Binder, starting design: SAPETSLARLRRAGNSRLARRIARSRRRLIRALLRLQRFEERSERDGKLDRREERRLRREAREAYDEFERLLREMRAQ
Target, the molybdopterin synthase sulfur carrier subunit from Thripinae: MPDAVELPPPQQQQQEEGGRLVAEAGEGAGAGAVSLRVLLFAGARELAGTAEGVLTGVPARTDAAHLLGRVTEAFSLGAMAGSFILALNHDYVMPGDRVRVRDGDELAVIPPLSGG

Structure prediction before any mutation:
Amino acid sequence: MPDAVELPPPQQQQQEEGGRLVAEAGEGAGAGAVSLRVLLFAGARELAGTAEGVLTGVPARTDAAHLLGRVTEAFSLGAMAGSFILALNHDYVMPGDRVRVRDGDELAVIPPLSGG
Amino acid sequence: SAPETSLARLRRAGNSRLARRIARSRRRLIRALLRLQRFEERSERDGKLDRREERRLRREAREAYDEFERLLREMRAQ
Repeated sequence: MPDAVELPPPQQQQQEEGGRLVAEAGEGAGAGAVSLRVLLFAGARELAGTAEGVLTGVPARTDAAHLLGRVTEAFSLGAMAGSFILALNHDYVMPGDRVRVRDGDELAVIPPLSGG
Repeated sequence: SAPETSLARLRRAGNSRLARRIARSRRRLIRALLRLQRFEERSERDGKLDRREERRLRREAREAYDEFERLLREMRAQ
């Protein structure tokens, strides 16, 4: 019976508030740099002193080595470098992987939890 | 050519069963870790610690981690 579409289009407020946008000249592939949400668990959380943070200035096309280095430096994880697993959104990031990231993507830092 | 994770590479090579198992185990692990973290935050806020629940949540996270790492080892052996 009733129509499903009840959302009005956004009416105006100042939609062009944002200052100047730099015109794209070559192909910087859009934004070029993004921010990632970082989740830290277990020993990584303890070393970082926080359960979450933000990693800014990440190239949209990057790789596992870059992400690993940035996270280790930004969150002081040097004591466990090489031991933790990175999970980007719902994917797994292996050493050597190349990945595409977007603003607001989530990077989970998972140190070893068992073993021995 | 587009960037490709090891999981995507596994799917393209036709081992979709292992790829699905890895993806599922990762989701399980993240969920278990989040549940444990939220439990710890509530316990600290409330000044109470349910030790039976703590042991259960820690066991679930450990089992999920072990399964995830076992599957990653299988993938690397491909």

The target is a small sulfur carrier protein used in making the molybdenum cofactor, and the sequence shown may be only one domain of it. The binder is a minibinder built from three helices. Its site on the target has a greasy center, formed by F41, I85, A87 and I110, with P112 and L113 at one edge. Charge surrounds it: acidic D91, D97 and E106, basic R45 and R98. In the starting design, helix 2 of the binder crossed the center with L29, I30, L33 and L34, while Y65, F68 and L72 of helix 3 lay alongside. The N-terminal loop and helix 1 reached the target's R98 and D97. All structures here are models, and every effect on binding is a computed estimate, not a laboratory measurement.

The first round brought two replacements on helix 2 of the binder, R26M and L34K. R26 had lain against the target's A87, H90 and D91, its side chain hydrogen-bonding to the backbone of N89, H90 and D91. L34 had rested on F41. Bottom line on R26M with L34K: much improved predicted binding, and the pair entered the baseline. M26 now sat against A87, Y92 and I110. K34 kept F41, hydrogen-bonded to H90 and formed a salt bridge with E106. A likely reason is that the lysine met an acidic partner that leucine could not use, though the pair's shares cannot be separated.

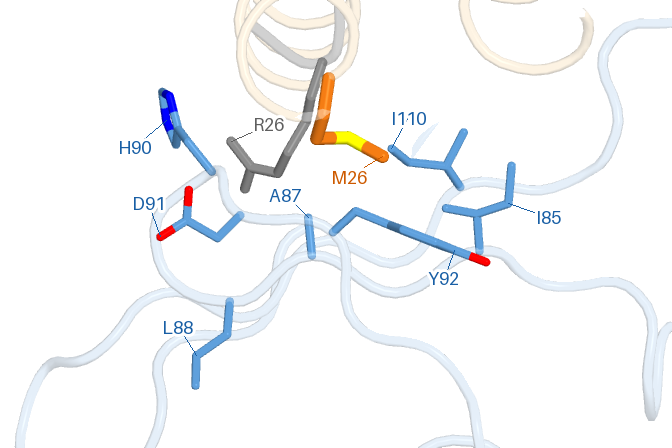
R26M on the binder, with the old side chain in gray, the new one in orange and the target's residues, including A87, Y92 and I110, in blue. In every panel, a dashed line is a polar contact in that particular model; the text goes by what most predictions agree on, which may be fewer bonds.

The next round combined I30K on helix 2 with Y65W on helix 3. I30 had touched the target's H90; Y65 had covered I85, I110, P112 and L113. When I30K and Y65W were introduced into the baseline, predicted binding to the target was greatly weakened, so neither was kept. K30 did gain a salt bridge with E106, a hydrogen bond to the backbone of N89 and contact with A108, and W65 held all of the tyrosine's contacts while adding P111. K34, however, lost its hydrogen bond to H90. Perhaps a second lysine beside the same acid crowded the first, but the contacts alone do not explain so large a drop.

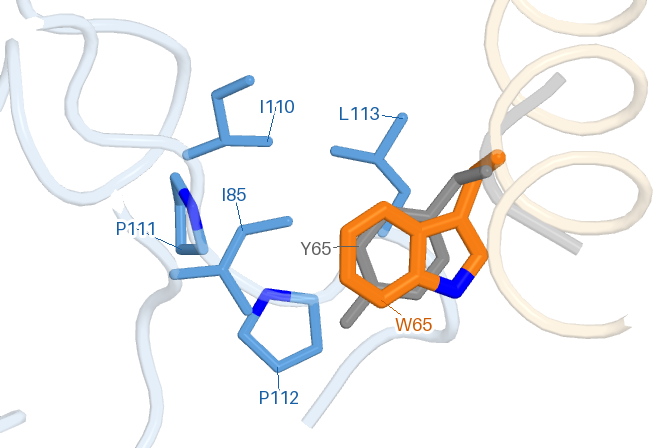
Y65W on the binder, beside the target's I85, I110, P111, P112 and L113.

E4N in the N-terminal loop was then paired with R62Q on helix 3. In the baseline, E4 had only slight contact with the target's D97 and R98, and R62 only slight contact with L113 and G116. Following E4N and R62Q, the modelled complex showed essentially unchanged binding, and the baseline stood. N4 made a backbone-to-backbone hydrogen bond with R98, and the side chain of Q62 bonded to the backbone of L113. Against that, P3 came away from R98 and M75 from M94. Gains and losses may simply have offset each other.

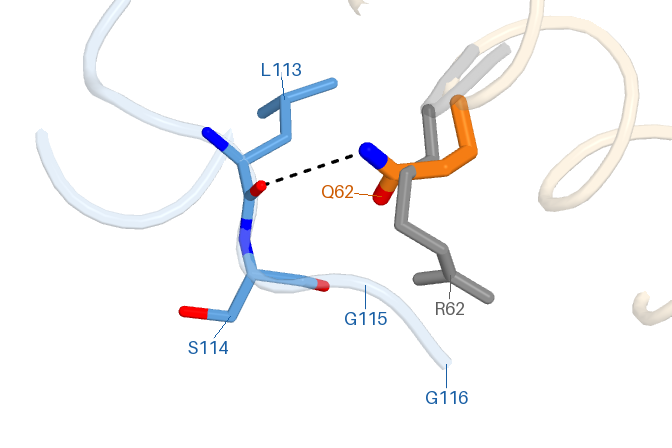
R62Q on the binder, near the target's L113, S114, G115 and G116.

Both positions from the first round were revisited with M26Q and K34R. M26 had been in contact with the target's A87, Y92 and I110; K34 had touched F41, hydrogen-bonded to H90 and paired with E106. If one had to sum up M26Q with K34R in a word, it would be worse, and by a wide margin in the prediction; the baseline kept M26 and K34. Q26 bonded to the backbone of H90, D91 and Y92 but lost A87 and I110, while R34 kept F41 and E106 without the bond to H90. A polar side chain probably suits the greasy patch less well than methionine. The whole pose also shifted, which blurs any residue-by-residue reading.

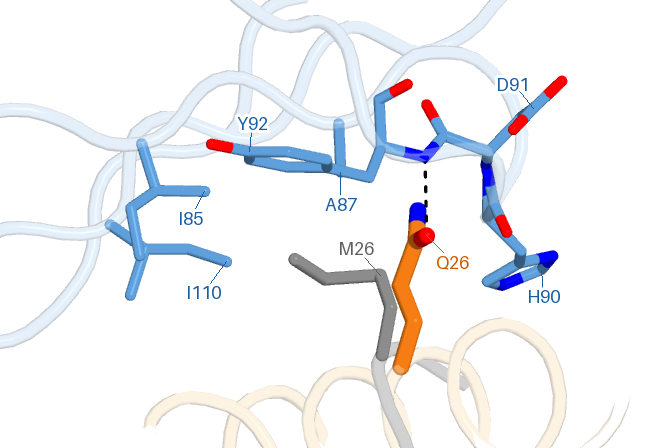
M26Q on the binder, with the target's I85, A87, H90, D91, Y92 and I110.

K34F and Q37H came next, both on helix 2. K34 had the contacts just described, and Q37 had touched the target's F41 and A51 while its side chain hydrogen-bonded to the backbone of L40. K34F and Q37H on the binder: predicted binding far down against the baseline, which was retained. F34 lay against L39 and H90, and H37 kept only F41. The salt bridge with E106 and the bond to L40 were both gone. Phenylalanine cannot replace lysine's charge, which probably accounts for part of the loss.

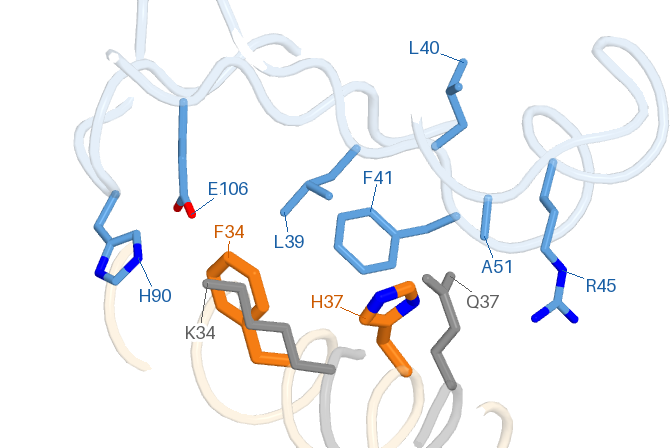
K34F and Q37H on the binder, facing the target's F41, R45, H90 and E106, among others.

Another round returned to the loop with E4L and added R27L on helix 2. Both old residues had only light contact, E4 with the target's D97 and R98, R27 with H90 and D91. Bottom line on E4L with R27L: predicted binding unaffected, and the baseline was not changed. L4 formed the same backbone-to-backbone bond with R98 that N4 had, and L27 settled against H90. Since that bond belongs to the backbone, it plausibly depends little on which side chain position 4 carries.

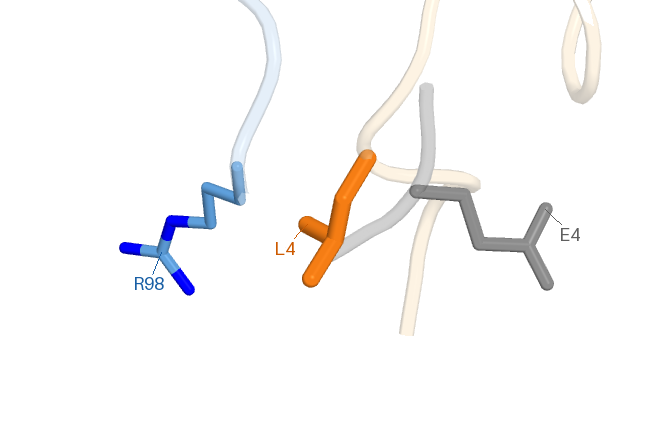
E4L on the binder, next to the target's R98.

L33M and Q37F followed on helix 2. L33 had been in contact with the target's F41 and I110, and Q37 had its bond to the backbone of L40 plus contact with F41 and A51. When L33M and Q37F were introduced into the baseline, predicted binding was weakened, and both were dropped. M33 reached the same two residues as leucine. F37 touched R45 and A51 but lost F41 and the bond to L40, which a phenylalanine side chain has no polar group to make. That loss is a reasonable suspect, though L33M may have contributed.

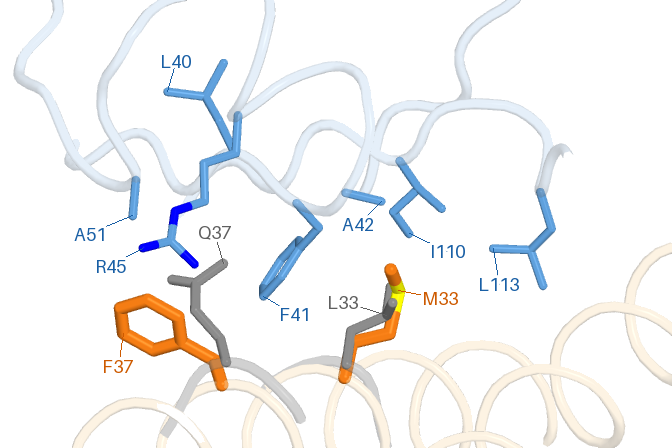
Q37F and L33M on the binder, with the target's L40, F41, R45, A51 and I110 among the residues drawn.

M26L and I30Y were tested together. M26 had covered the target's A87, Y92 and I110, and I30 had touched H90. Following M26L and I30Y, the modelled complex showed impaired binding, and the baseline held. L26 met D91 and Y92 but no longer A87 or I110. Y30 gained hydrogen bonds to H90 and E106 and contact with A108, yet K34 lost its own bond to H90. The tyrosine may have taken over a partner the lysine was already using.

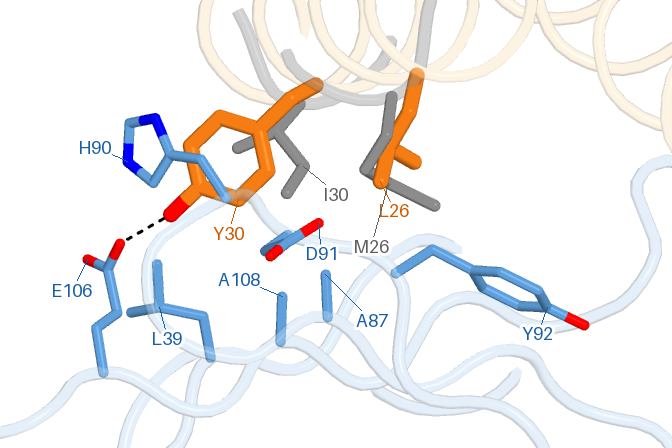
M26L and I30Y on the binder, around the target's A87, H90, Y92, E106 and A108.

E41V on helix 2 was combined with Y65V on helix 3. E41 had only grazed the target's A51, while Y65 had spanned I85, I110, P112 and L113. If one had to sum up E41V with Y65V in a word, it would again be worse in the prediction, and the baseline stayed put. V65 kept only L113, and V41 made just a slight contact with R45. L33 picked up L113, and E44 formed a salt bridge with R45, without rescuing the result. Valine is probably too small to cover what the tyrosine covered.

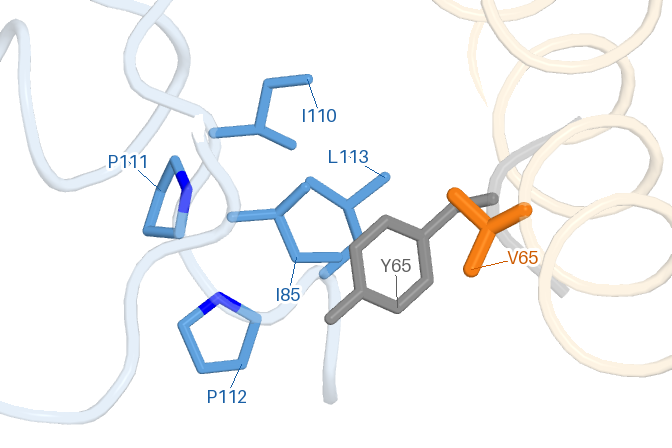
Y65V on the binder, beside the target's I85, I110, P111, P112 and L113.

E4D in the loop was paired with L7M on helix 1. E4 had its slight contact with the target's D97 and R98, and L7 an equally slight one with Y92. E4D and L7M on the binder: predicted binding flat against the baseline, which did not change. D4 made the backbone-to-backbone bond with R98, M7 did no more than leucine had, and P3 moved from R98 to R100. Little changed in the contacts, in keeping with the result.

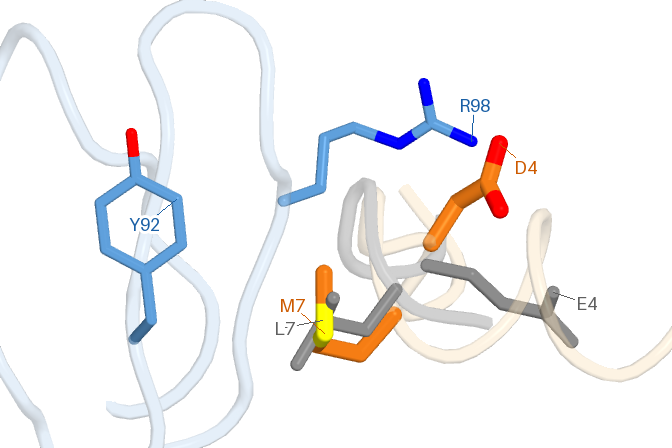
E4D and L7M on the binder, with the target's Y92 and R98.

Q37S and L72F were the next pair, on helices 2 and 3. Q37 had bonded to the backbone of the target's L40 and touched F41 and A51; L72 had rested on Y92. Bottom line on Q37S with L72F: poorer predicted binding, so Q37 and L72 remained in the baseline. S37 reached only F41, whereas F72 kept Y92 and added M94. E44 also gained a salt bridge with R45. The short serine probably could not replace glutamine's reach, though L72F cannot be cleared of blame.

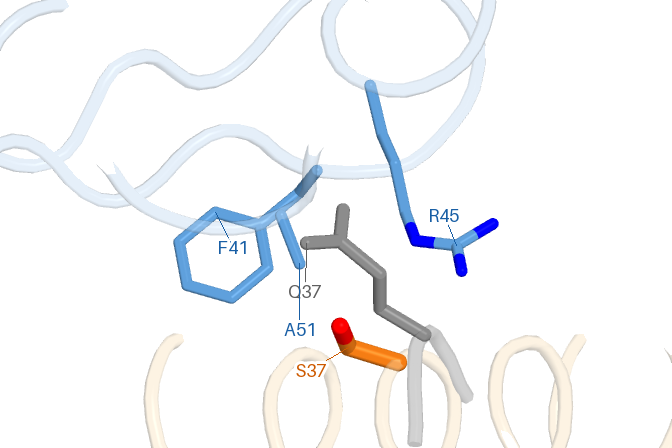
Q37S, with the old binder laid onto the new pose, near the target's F41, R45 and A51.

R9H on helix 1 and E40D on helix 2 tested two charged positions. R9 had formed a salt bridge with the target's D97, and E40 had made slight contact with R45. When R9H and E40D were introduced into the baseline, predicted binding was left essentially unchanged, and neither was adopted. H9 only brushed M94 and D97, D40 had no lasting contact, and S6 lost its side-chain hydrogen bond to D97 while P3 left R98. The contacts would suggest a loss, and they do not explain why none was predicted.

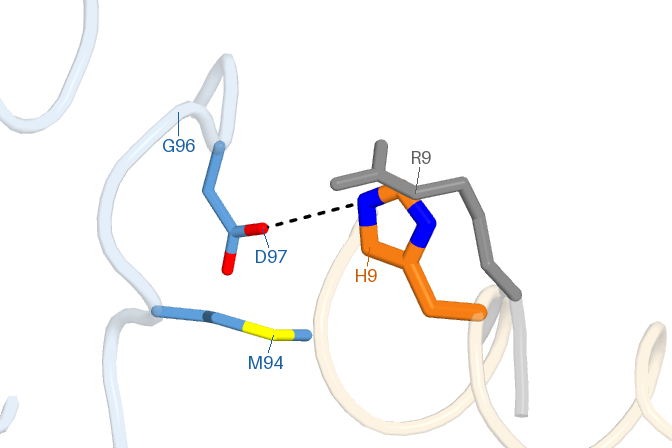
R9H on the binder, facing the target's M94, G96 and D97.

E4D then returned, this time with S6A at the start of helix 1. E4 still had only slight contact with the target's D97 and R98. S6 had touched M94 and hydrogen-bonded to D97 through both its backbone and its side chain. Following E4D and S6A, the modelled complex showed improved binding, and both replacements joined the baseline. A6 kept M94 and the backbone bond to D97. D4 made its backbone-to-backbone bond with R98, A2 added a backbone bond to the same residue, and P3 shifted from R98 to R100. The serine's side-chain bond was apparently dispensable, but the gain belongs to the pair.

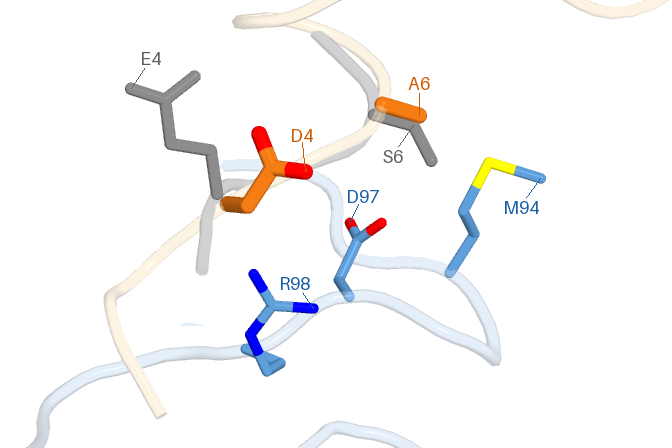
S6A and E4D on the binder, with the target's M94, D97 and R98.

On that new baseline, A23K on helix 2 was paired with R62Q on helix 3. A23 had no lasting contact with the target, and R62 only a slight one with L113 and S114. If one had to sum up A23K with R62Q in a word, it would be neutral by prediction, and the baseline was left alone. K23 formed a salt bridge with D91, and Q62 touched L113 and bonded to its backbone. The new salt bridge may lie at an exposed edge where it adds little.

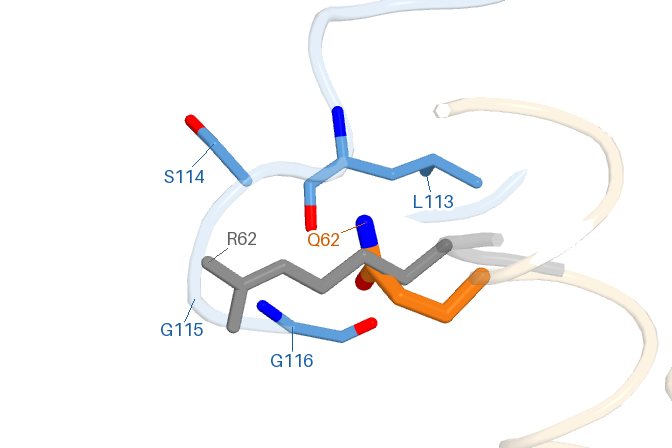
R62Q on the binder, in the later baseline, near the target's L113, S114, G115 and G116.

T5I in the loop came with L33I on helix 2. T5 had touched the target's D97, and L33 had covered F41 and I110. T5I and L33I on the binder: predicted binding far down against the baseline, which kept T5 and L33. I33 held both of the leucine's contacts, and I30 gained A87. I5, however, had no lasting contact, and the loop lost A2's and D4's backbone bonds to R98 along with P3's contact with R100. A greasy side chain is probably a poor partner for acidic D97, though L33I may share in the loss.

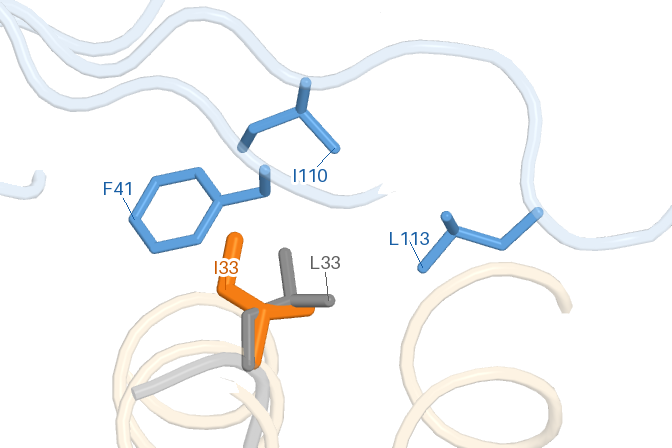
L33I on the binder, against the target's F41, I110 and L113.

L29V on helix 2 and D66N on helix 3 were tried together. L29 had rested on the target's I110, and D66 had only grazed G115. Bottom line on L29V with D66N: binding predicted to be unaffected, and the baseline stood. V29 still met I110, I30 now touched it too, and N66 had no lasting contact. Valine is smaller but still greasy, which may be enough here.

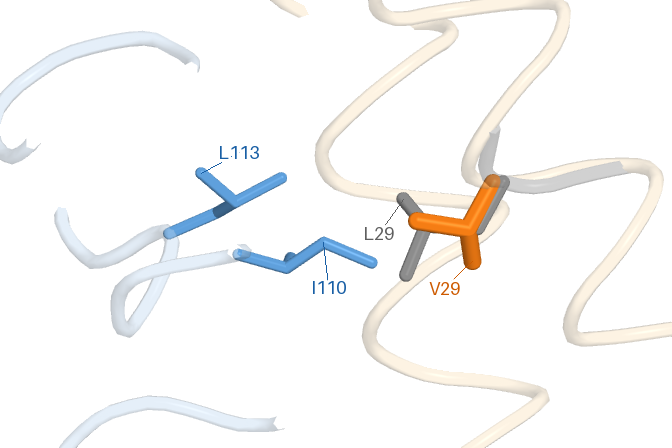
L29V on the binder, beside the target's I110 and L113.

The best design overall was therefore the baseline carrying R26M, L34K, E4D and S6A, with predicted binding far better than the start: SAPDTALARLRRAGNSRLARRIARSMRRLIRALKRLQRFEERSERDGKLDRREERRLRREAREAYDEFERLLREMRAQ

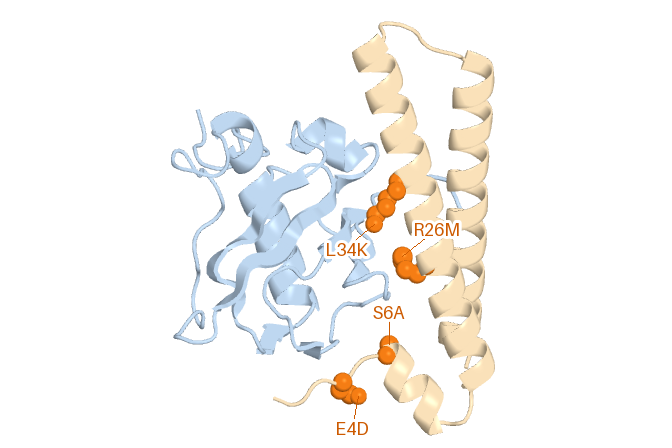
The whole final complex, with the target in pale blue, the binder in pale orange and the side chains that differ from the start as orange spheres.

The predictions favor a binder that covers the target's greasy center and answers the charge around it. At position 26 they favor a flexible, apolar methionine over A87, Y92 and I110; glutamine and leucine both gave up A87 and I110. At 34 they favor lysine, which serves F41, H90 and E106 together, and a further polar group at 30 seems to disturb it. At 37 they favor glutamine, whose side chain bonds to the backbone of L40; histidine, phenylalanine and serine all lost that bond. Tyrosine suits 65, where valine covered too little and tryptophan brought no visible benefit. Leucine at 33 is the safe choice over F41 and I110, although its alternatives were never tested alone. Near D97 and R98, the loop's backbone bonds seem to matter more than the side chain at 4, alanine is acceptable at 6, and threonine at 5 is best left in place. Positions 9, 23, 29, 40 and 62 look more forgiving. What to avoid is trading a side chain that already serves several target residues for one that adds a single new bond. Nearly all of this rests on paired replacements, so each preference is a lead to test, not a settled rule.